Designing a nanobody against PTS glucose transporter subunit IIA

A phenylalanine on a surface loop marks our site on PTS glucose transporter subunit IIA from Criibacterium bergeronii. Every structure and every effect on binding here is computed, not measured.

Target: MLFDFLKKSNKISVNSPVSGTVKNLSAVKDEAFSKGLLGNGLAVIPSSGEIYCPVDGTLVSVFSTGHAFGIRQENGVELILHIGVDTVRLKGKGFNSKVKQDQSVKKGDLLTICDFQLIRDSGYETDVILVVSNCSEDKMNFLVSENDKVDKTTDILEISE

Starting nanobody: QVQLQESGGGLVQAGGSLRLSCAASGSLDGVSSVGWYRQAPGKQRELVAAIRGFGRIIYANSVKGRFTISRDNAANTVYLQMNSLKPEDTAVYYCNVVTWDPEEGIANYWGQGTQVTVSS

This is the structural model for those sequences.
Amino acid sequence: MLFDFLKKSNKISVNSPVSGTVKNLSAVKDEAFSKGLLGNGLAVIPSSGEIYCPVDGTLVSVFSTGHAFGIRQENGVELILHIGVDTVRLKGKGFNSKVKQDQSVKKGDLLTICDFQLIRDSGYETDVILVVSNCSEDKMNFLVSENDKVDKTTDILEISE
Amino acid sequence: QVQLQESGGGLVQAGGSLRLSCAASGSLDGVSSVGWYRQAPGKQRELVAAIRGFGRIIYANSVKGRFTISRDNAANTVYLQMNSLKPEDTAVYYCNVVTWDPEEGIANYWGQGTQVTVSS
């Protein structure tokens, strides 16, 4: 097929959802994340409260509490963005969601604003967790390492097609 | 809501084999992972093996090459074939399912457990 010869390399770049410091997924205090049972990825220890969309896509899941999001890219790759550990128990306290279910989003769009001091004071870990839920690990290339400083413009991960 | 029931445990001599089964009350399609944990007396529960919904099978280092996890989606059943059993494999074995639910978030479902005892 003619387009097969002109086909571009399909690499999807993923930005950090938040300003902060990279933390290995294995160090997250939740076994479903740290053992990779929800997918491979990383966490960011946040330095500010603005949470940005890491990829272009559709918000296939937006929790009314504002603490977690499911994002589907056009190619079918899905990401879980989960703010903190057990933070569903805050019932929206400390989260100010800016988006709705089924909304189209672009990389860098504001998803929610978090009061991380309130979340910490309430006794919860603040790790901003990003995993790719439906992709083999061999298609993922991490562009950052533990303790790297990142922000919403930092490419943290590439996903190959 | 998923209910899980383990079976196939029992007493076996070292070097022997057992096959554990976990029957789910509903479909396992689309779950994030299915797997087995174990808890020996006085120890914390530890992951033994898991199948991720899209991805690779995970085994604890202590069981690699001896245990095989599998699933039958038509039967909504997860299996753990345990070969070359050792006394240190003695534990209660628990079936686990992890889901990503838009309403509830991450949910862990556990069975009641089945005792495996390996005699020397």
């Amino acid at each position: 097929m003619l387009f097969d010869f002109l086909k571009k390399s399909n690499k999807i770049s993923v930005n950090s959802p938040v300003s902060g410091t990279v933390k290995n997924l294995s160090a997250v205090k939740d076994e479903a994340f740290s053992k990779g049972l929800l997918g491979n990825g990383l966490a960011v220890i946040p330095s500010s409260g603005e949470i940005y969309c890491p990829v272009d896509g559709t918000l296939v899941s937006v929790f009314s509490t504002g603490h977690a999001f499911g994002i589907r890219q056009e190619n079918g790759v899905e990401l879980i963005l989960h703010i903190g550990v057990d933070t569903v128990r805050l019932k929206g306290k400390g989260f100010n969601s800016k988006v709705k279910q089924d909304q189209s989003v672009k990389k860098g769009d504001l998803l929610t604003i978090c009061d991380f001091q309130l979340i910490r004071d309430s006794g919860y870990e603040t790790d901003v967790i990003l995993v790719v839920s439906n992709c083999s690990e061999d298609k993922m290339n991490f562009l950052v390492s533990e303790n790297d400083k990142v922000d919403k413009t930092t490419d943290i991960l590439e996903i190959s097609e | 809501q998923v209910q899980l029931q383990e079976s196939g445990g029992g007493l076996v001599q070292a070097g022997g084999s057992l096959r554990l089964s976990c029957a789910a009350s509903g479909s396992l399609d689309g779950v994030s992972s299915v797997g087995w944990y174990r808890q020996a007396p006085g120890k914390q529960r530890e992951l033994v093996a898991a199948i991720r919904g899209f991805g690779r099978i995970i085994y604890a280092n202590s069981v690699k090459g001896r245990f095989t996890i599998s699933r039958d989606n038509a039967a909504n059943t997860v299996y753990l074939q345990m070969n070359s059993l050792k006394p240190e494999d003695t534990a209660v074995y628990y079936c686990n399912v992890v889901t990503w639910d838009p309403e509830e978030g991450i949910a862990n479902y556990w069975g009641q457990g089945t005792q495996v005892t390996v005699s020397s």

Numbering is sequential along each chain, rather than by an antibody scheme. That phenylalanine is target F63, and W100 in the nanobody's CDR3 loop rests against it and target I80. Binder S32, S33, V98 and I106 gather around target F33, L37 and L38, while R52 in CDR2 reaches target E137. Each step modifies the parent, meaning the best design so far.

Step 1. Binder S32, in CDR1, lies against target L38. What does S32R do? Prediction: Computed binding goes down sharply. No reliable placement of the nanobody emerges, so there are no new contacts to read. Arginine may be too long and charged to sit beside this leucine.

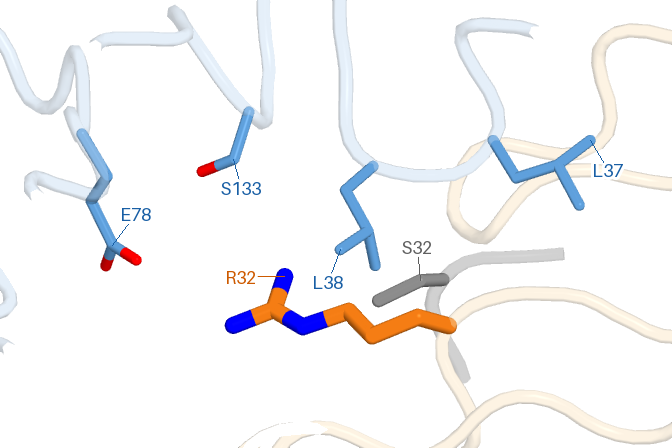
S32R is shown near target L37, L38, E78 and S133, with the old side chain gray, the new one orange and target residues blue. Throughout, dashed lines are the polar contacts of just the one model drawn; only those that persist from model to model count as bonds in the text.

Step 2. In CDR3, I106 touches target F33 and L38. What follows from the substitution I106V? Prediction: The calculation favors it, and it enters the parent. Valine keeps both partners, while binder R52 loses a hydrogen bond to the backbone of target G36. The shorter side chain may fit more comfortably, though the contacts do not explain the gain.

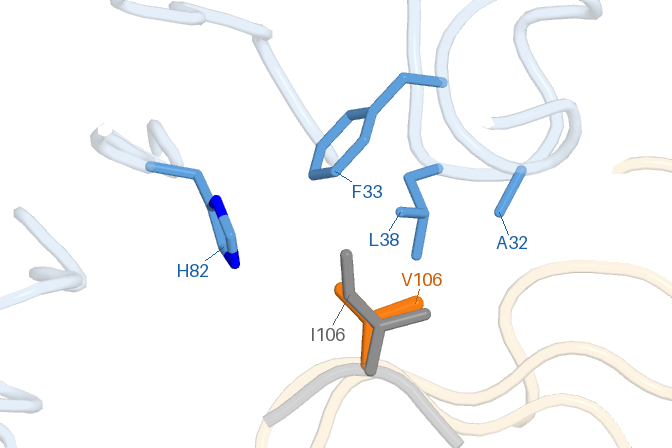
I106V is shown with target A32, F33, L38 and H82.

Step 3. Next door, binder G105 only grazes target F63. How does G105A fare? Prediction: Computed binding goes up, and A105 is carried forward. Alanine now sits against F63, although binder F54 loses contact with target C135. The added methyl group probably gives the aromatic ring a small nonpolar partner, and may also steady the loop.

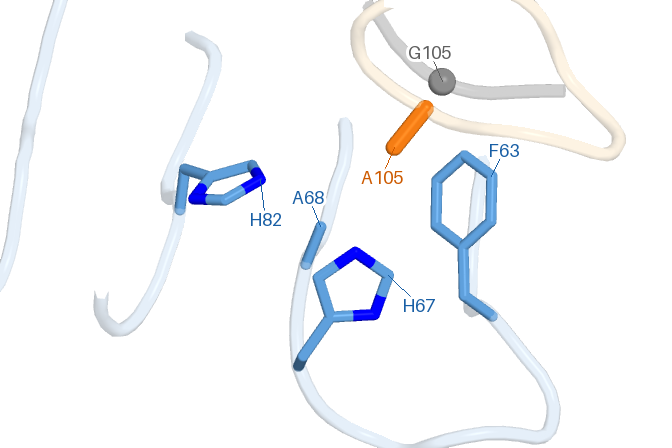
G105A appears beside target F63, H67, A68 and H82.

Step 4. R56, in CDR2, brushes target E137. What should we expect of R56V? Prediction: It is disfavored by the calculation, and the parent stands. Valine finds no lasting partner. Binder R52 gains target G39, but binder S32 and W100 lose target L38 and F69, respectively. Removing a positive charge near a glutamate may cost an attraction even where direct contact is slight.

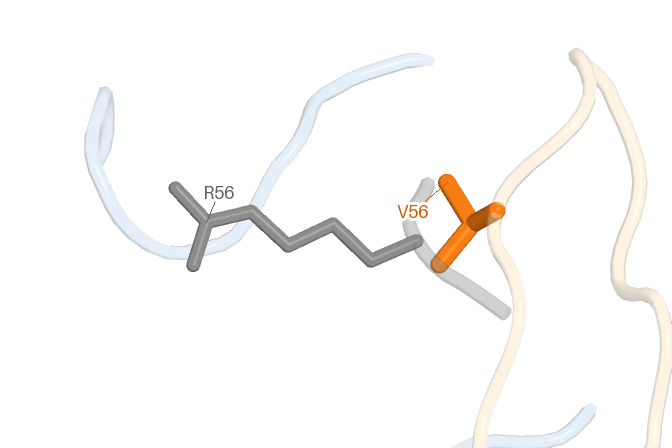
R56V is shown with the old binder laid onto the new pose and no target residue close enough to draw.

Step 5. Binder S32 meets target L38, and G55 in CDR2 skims target E137. What happens with S32N/G55S? Prediction: Computed binding goes far down, and neither substitution is kept. N32 still meets L38, S55 has no steady contact, and the nanobody shifts. Binder Y37, R52 and F54 gain target L37, L38 and V60, respectively. Meanwhile binder S33 leaves target L37, binder L47 leaves target K35, and the R52 salt bridge to E137 breaks. The rearrangement probably accounts for the loss, but we cannot assign it to either substitution.

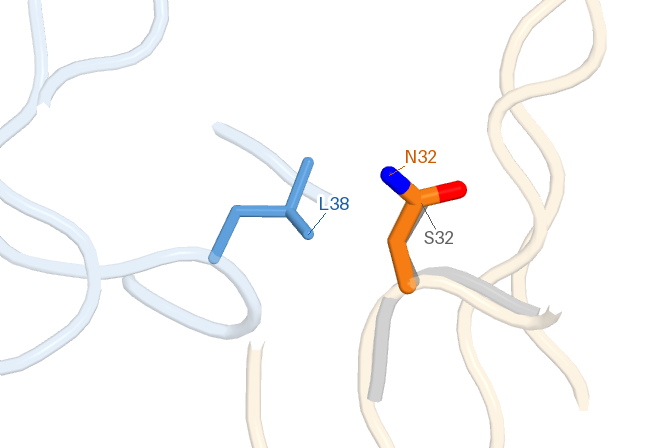
S32N is shown beside target L38, with the old binder laid onto the new pose.

Step 6. Binder R52 leans on target L37 and forms a salt bridge with target E137. Where does R52H lead? Prediction: Computed binding goes down, so arginine stays. Histidine touches target L37 and G39 but makes no salt bridge. Shorter and mostly uncharged, it probably cannot replace arginine's long polar reach.

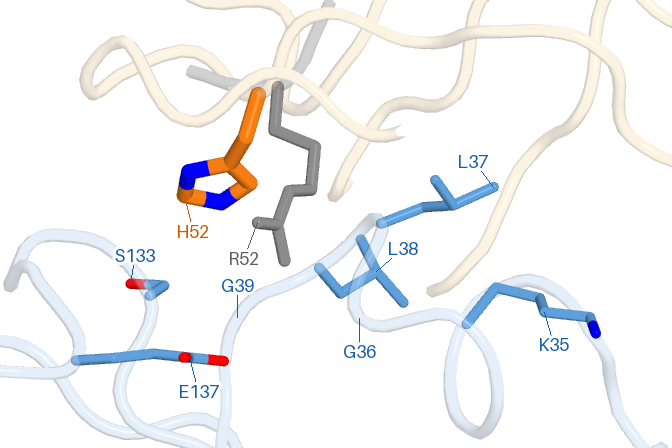
R52H is shown with target K35 through G39, S133 and E137.

Step 7. Binder A105 rests on target F63. What about A105W? Prediction: The calculation strongly disfavors it, and alanine remains. The complex can no longer be modelled with confidence. A plausible reading is that the space beside F63 accommodates a methyl group but not a double ring.

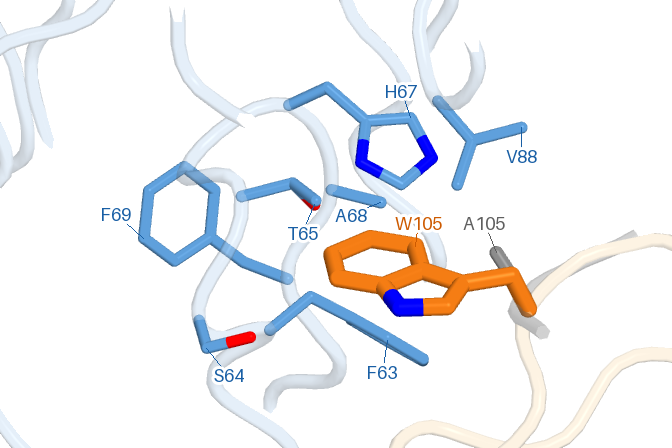
A105W is laid onto the earlier design's pose, near target residues including F63, H67, F69 and V88.

Step 8. F54, in CDR2, contacts target N134, while binder W100 covers target F63, F69 and I80. How does F54D/W100I compare with the parent? Prediction: Computed binding goes down steeply, and the pair is dropped. D54 only skims target S133, N134 and C135, and I100 meets target L38 instead of tryptophan's partners. Binder L47, R52 and R56 pick up contacts, but binder S32 and S33 lose their leucine partners and R52 its salt bridge. Lost aromatic surface is a likely cause, though this step cannot separate the substitutions.

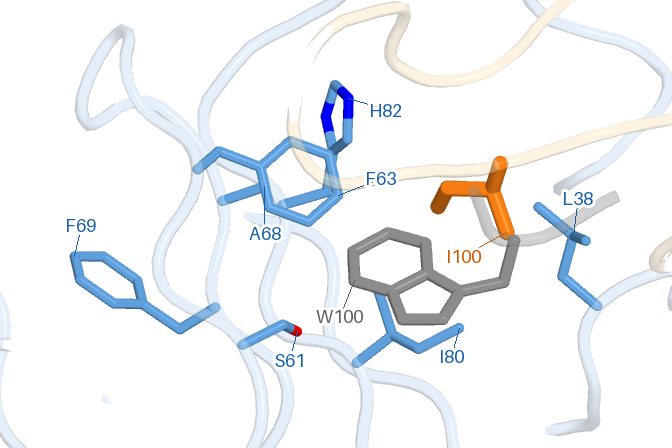
W100I is shown among target residues including L38, F63, F69 and I80.

Step 9. Neither V34 in CDR1 nor G53 in CDR2 touches the target steadily. What comes of V34M/G53S? Prediction: The pair is favored by the calculation and joins the parent. The new residues also lack steady target contacts, but their neighbors change. Binder S32 trades packing against target L38 for a hydrogen bond to the backbone of target L37. Binder R52 trades its salt bridge for hydrogen bonds to the backbone of target L38 and S133. One or both substitutions may act indirectly by repositioning the loops.

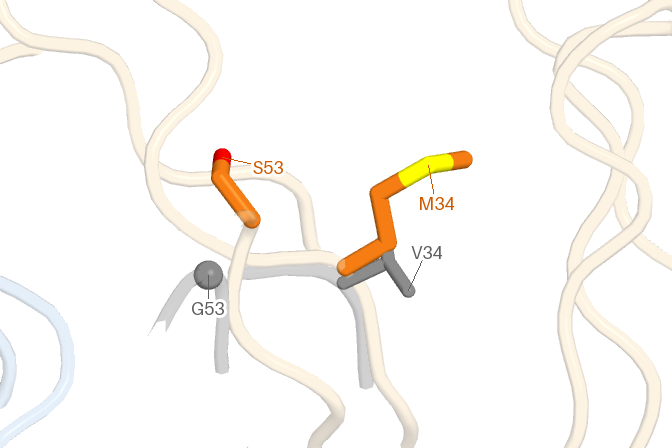
V34M/G53S is shown with no target residue near enough to draw.

Step 10. E104, in CDR3, makes only glancing contact with target F63. What is the effect of E104G? Prediction: It is heavily disfavored by the calculation, so glutamate stays. Glycine still grazes F63, and binder S32 regains target L38. However, binder A105 loses F63, binder V98 loses target A32, and binder R52 loses its hydrogen bond to L38. Glycine's flexibility may loosen the loop that presents the hydrophobic side chains.

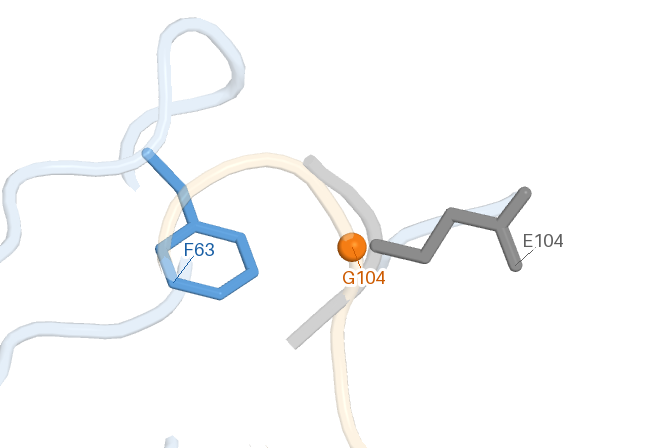
E104G appears next to target F63.

Step 11. Binder W100 now spans target F63, A68, F69 and I80. What does W100I do alone? Prediction: Computed binding goes down by a wide margin, and tryptophan is retained. Isoleucine reaches only target L38 and I80. Binder V98 loses target A32, though binder R52 gains a hydrogen bond to the backbone of target G36. Being hydrophobic is apparently not enough here: this patch seems to need a broad ring.

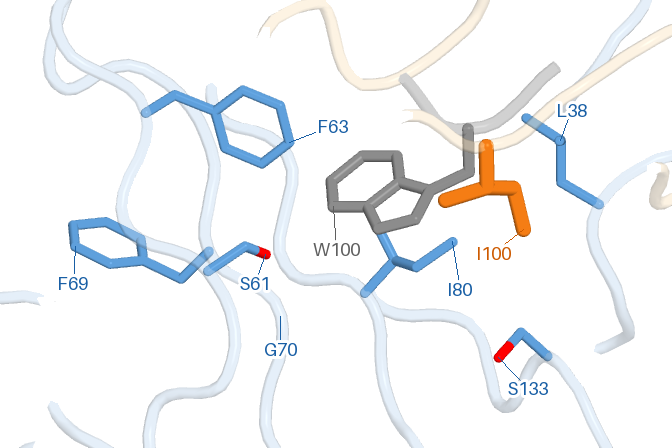
W100I is drawn with target L38, S61, F63, F69, G70, I80 and S133.

Step 12. S33, in CDR1, sits against target L37. How does the complex respond to S33P? Prediction: The calculation disfavors it severely, leaving the parent unchanged. There is no trustworthy bound arrangement to inspect. Proline restricts the backbone and removes its amide hydrogen, which could distort CDR1.

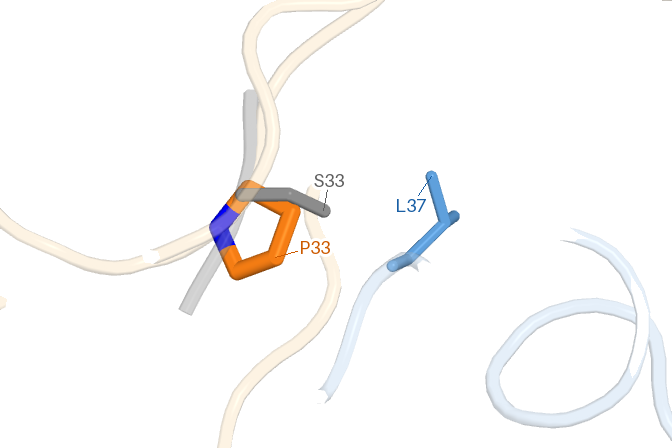
S33P is shown beside target L37.

Step 13. Binder F54 lies on target N134. What do we get from F54H? Prediction: Computed binding stays about level, and the parent keeps phenylalanine. Histidine merely brushes target C135, while binder R52 gains packing against target L37. Either the N134 contact contributes little or the new packing compensates.

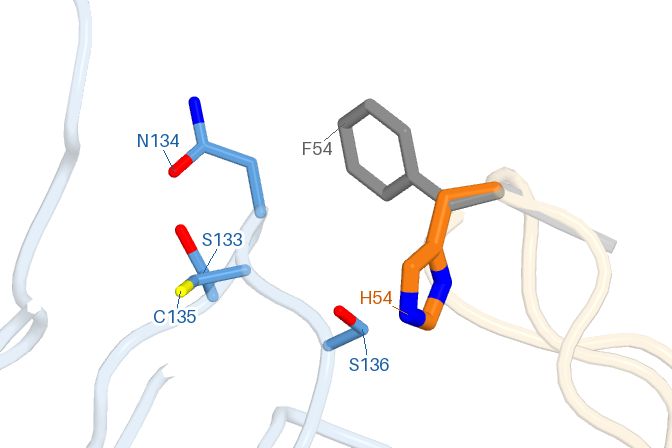
F54H appears with target S133, N134, C135 and S136.

Step 14. D101, in CDR3, scarcely reaches target F63. What would D101F change? Prediction: Computed binding goes down greatly, and aspartate stays. The new ring finds no stable partner on the target. Binder S32 regains target L38, but binder R52 loses its hydrogen bond there and binder V98 loses target A32. The resemblance to E104G suggests that both acidic residues help maintain the shape of CDR3.

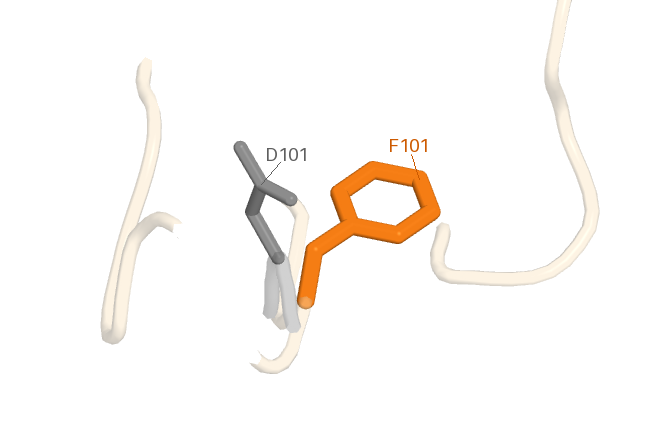
D101F is shown without target residues, none being close enough to draw.

Step 15. Binder S32 now hydrogen bonds to the backbone of target L37. What does S32N do by itself? Prediction: It is disfavored by the calculation, and serine remains. Asparagine rests against target L38 instead of making that bond, and binder R52 loses its hydrogen bond to L38. As with arginine here, a larger side chain probably fits poorly against the target loop.

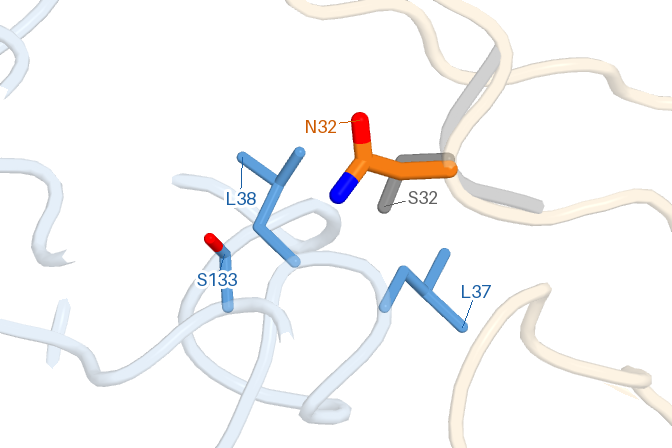
S32N is shown with target L37, L38 and S133.

The best design comes from step 9 and carries V34M/G53S/G105A/V106 in place of the starting residues, the last through I106V. Its computed binding is far above that of the start, and its interface is modelled with confidence.

Final nanobody: QVQLQESGGGLVQAGGSLRLSCAASGSLDGVSSMGWYRQAPGKQRELVAAIRSFGRIIYANSVKGRFTISRDNAANTVYLQMNSLKPEDTAVYYCNVVTWDPEEAVANYWGQGTQVTVSS

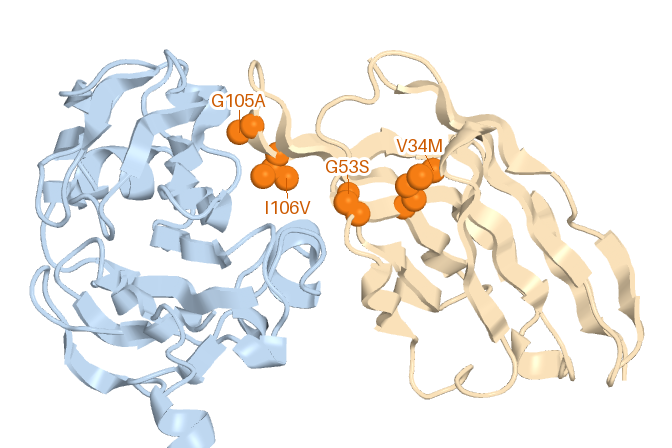
The whole final complex shows the target in pale blue and the binder in pale orange, with side chains that differ from the start as orange spheres.

What, then, does this target want? The predictions favor a hydrophobic CDR3 face with well-matched sizes: broad, aromatic W100 over target F63, A68, F69 and I80, small A105 beside F63, and compact V106 against target F33 and L38. Binder V98, never varied, adds packing on target A32, L37 and L38.

They also favor polar partners for the target's backbone: small S32 for target L37, and long R52 for target L37, L38 and S133. Binder R56 supplies a positive charge for target E137, M34 and S53 are favored as a pair, and binder position 54 tolerates histidine as well as phenylalanine.

In the binder, the calculation argues against larger residues at 32, proline at 33, isoleucine at 100, tryptophan at 105, and the shorter replacements tried for R52 and R56. It also favors keeping D101 and E104, however little of the target they touch.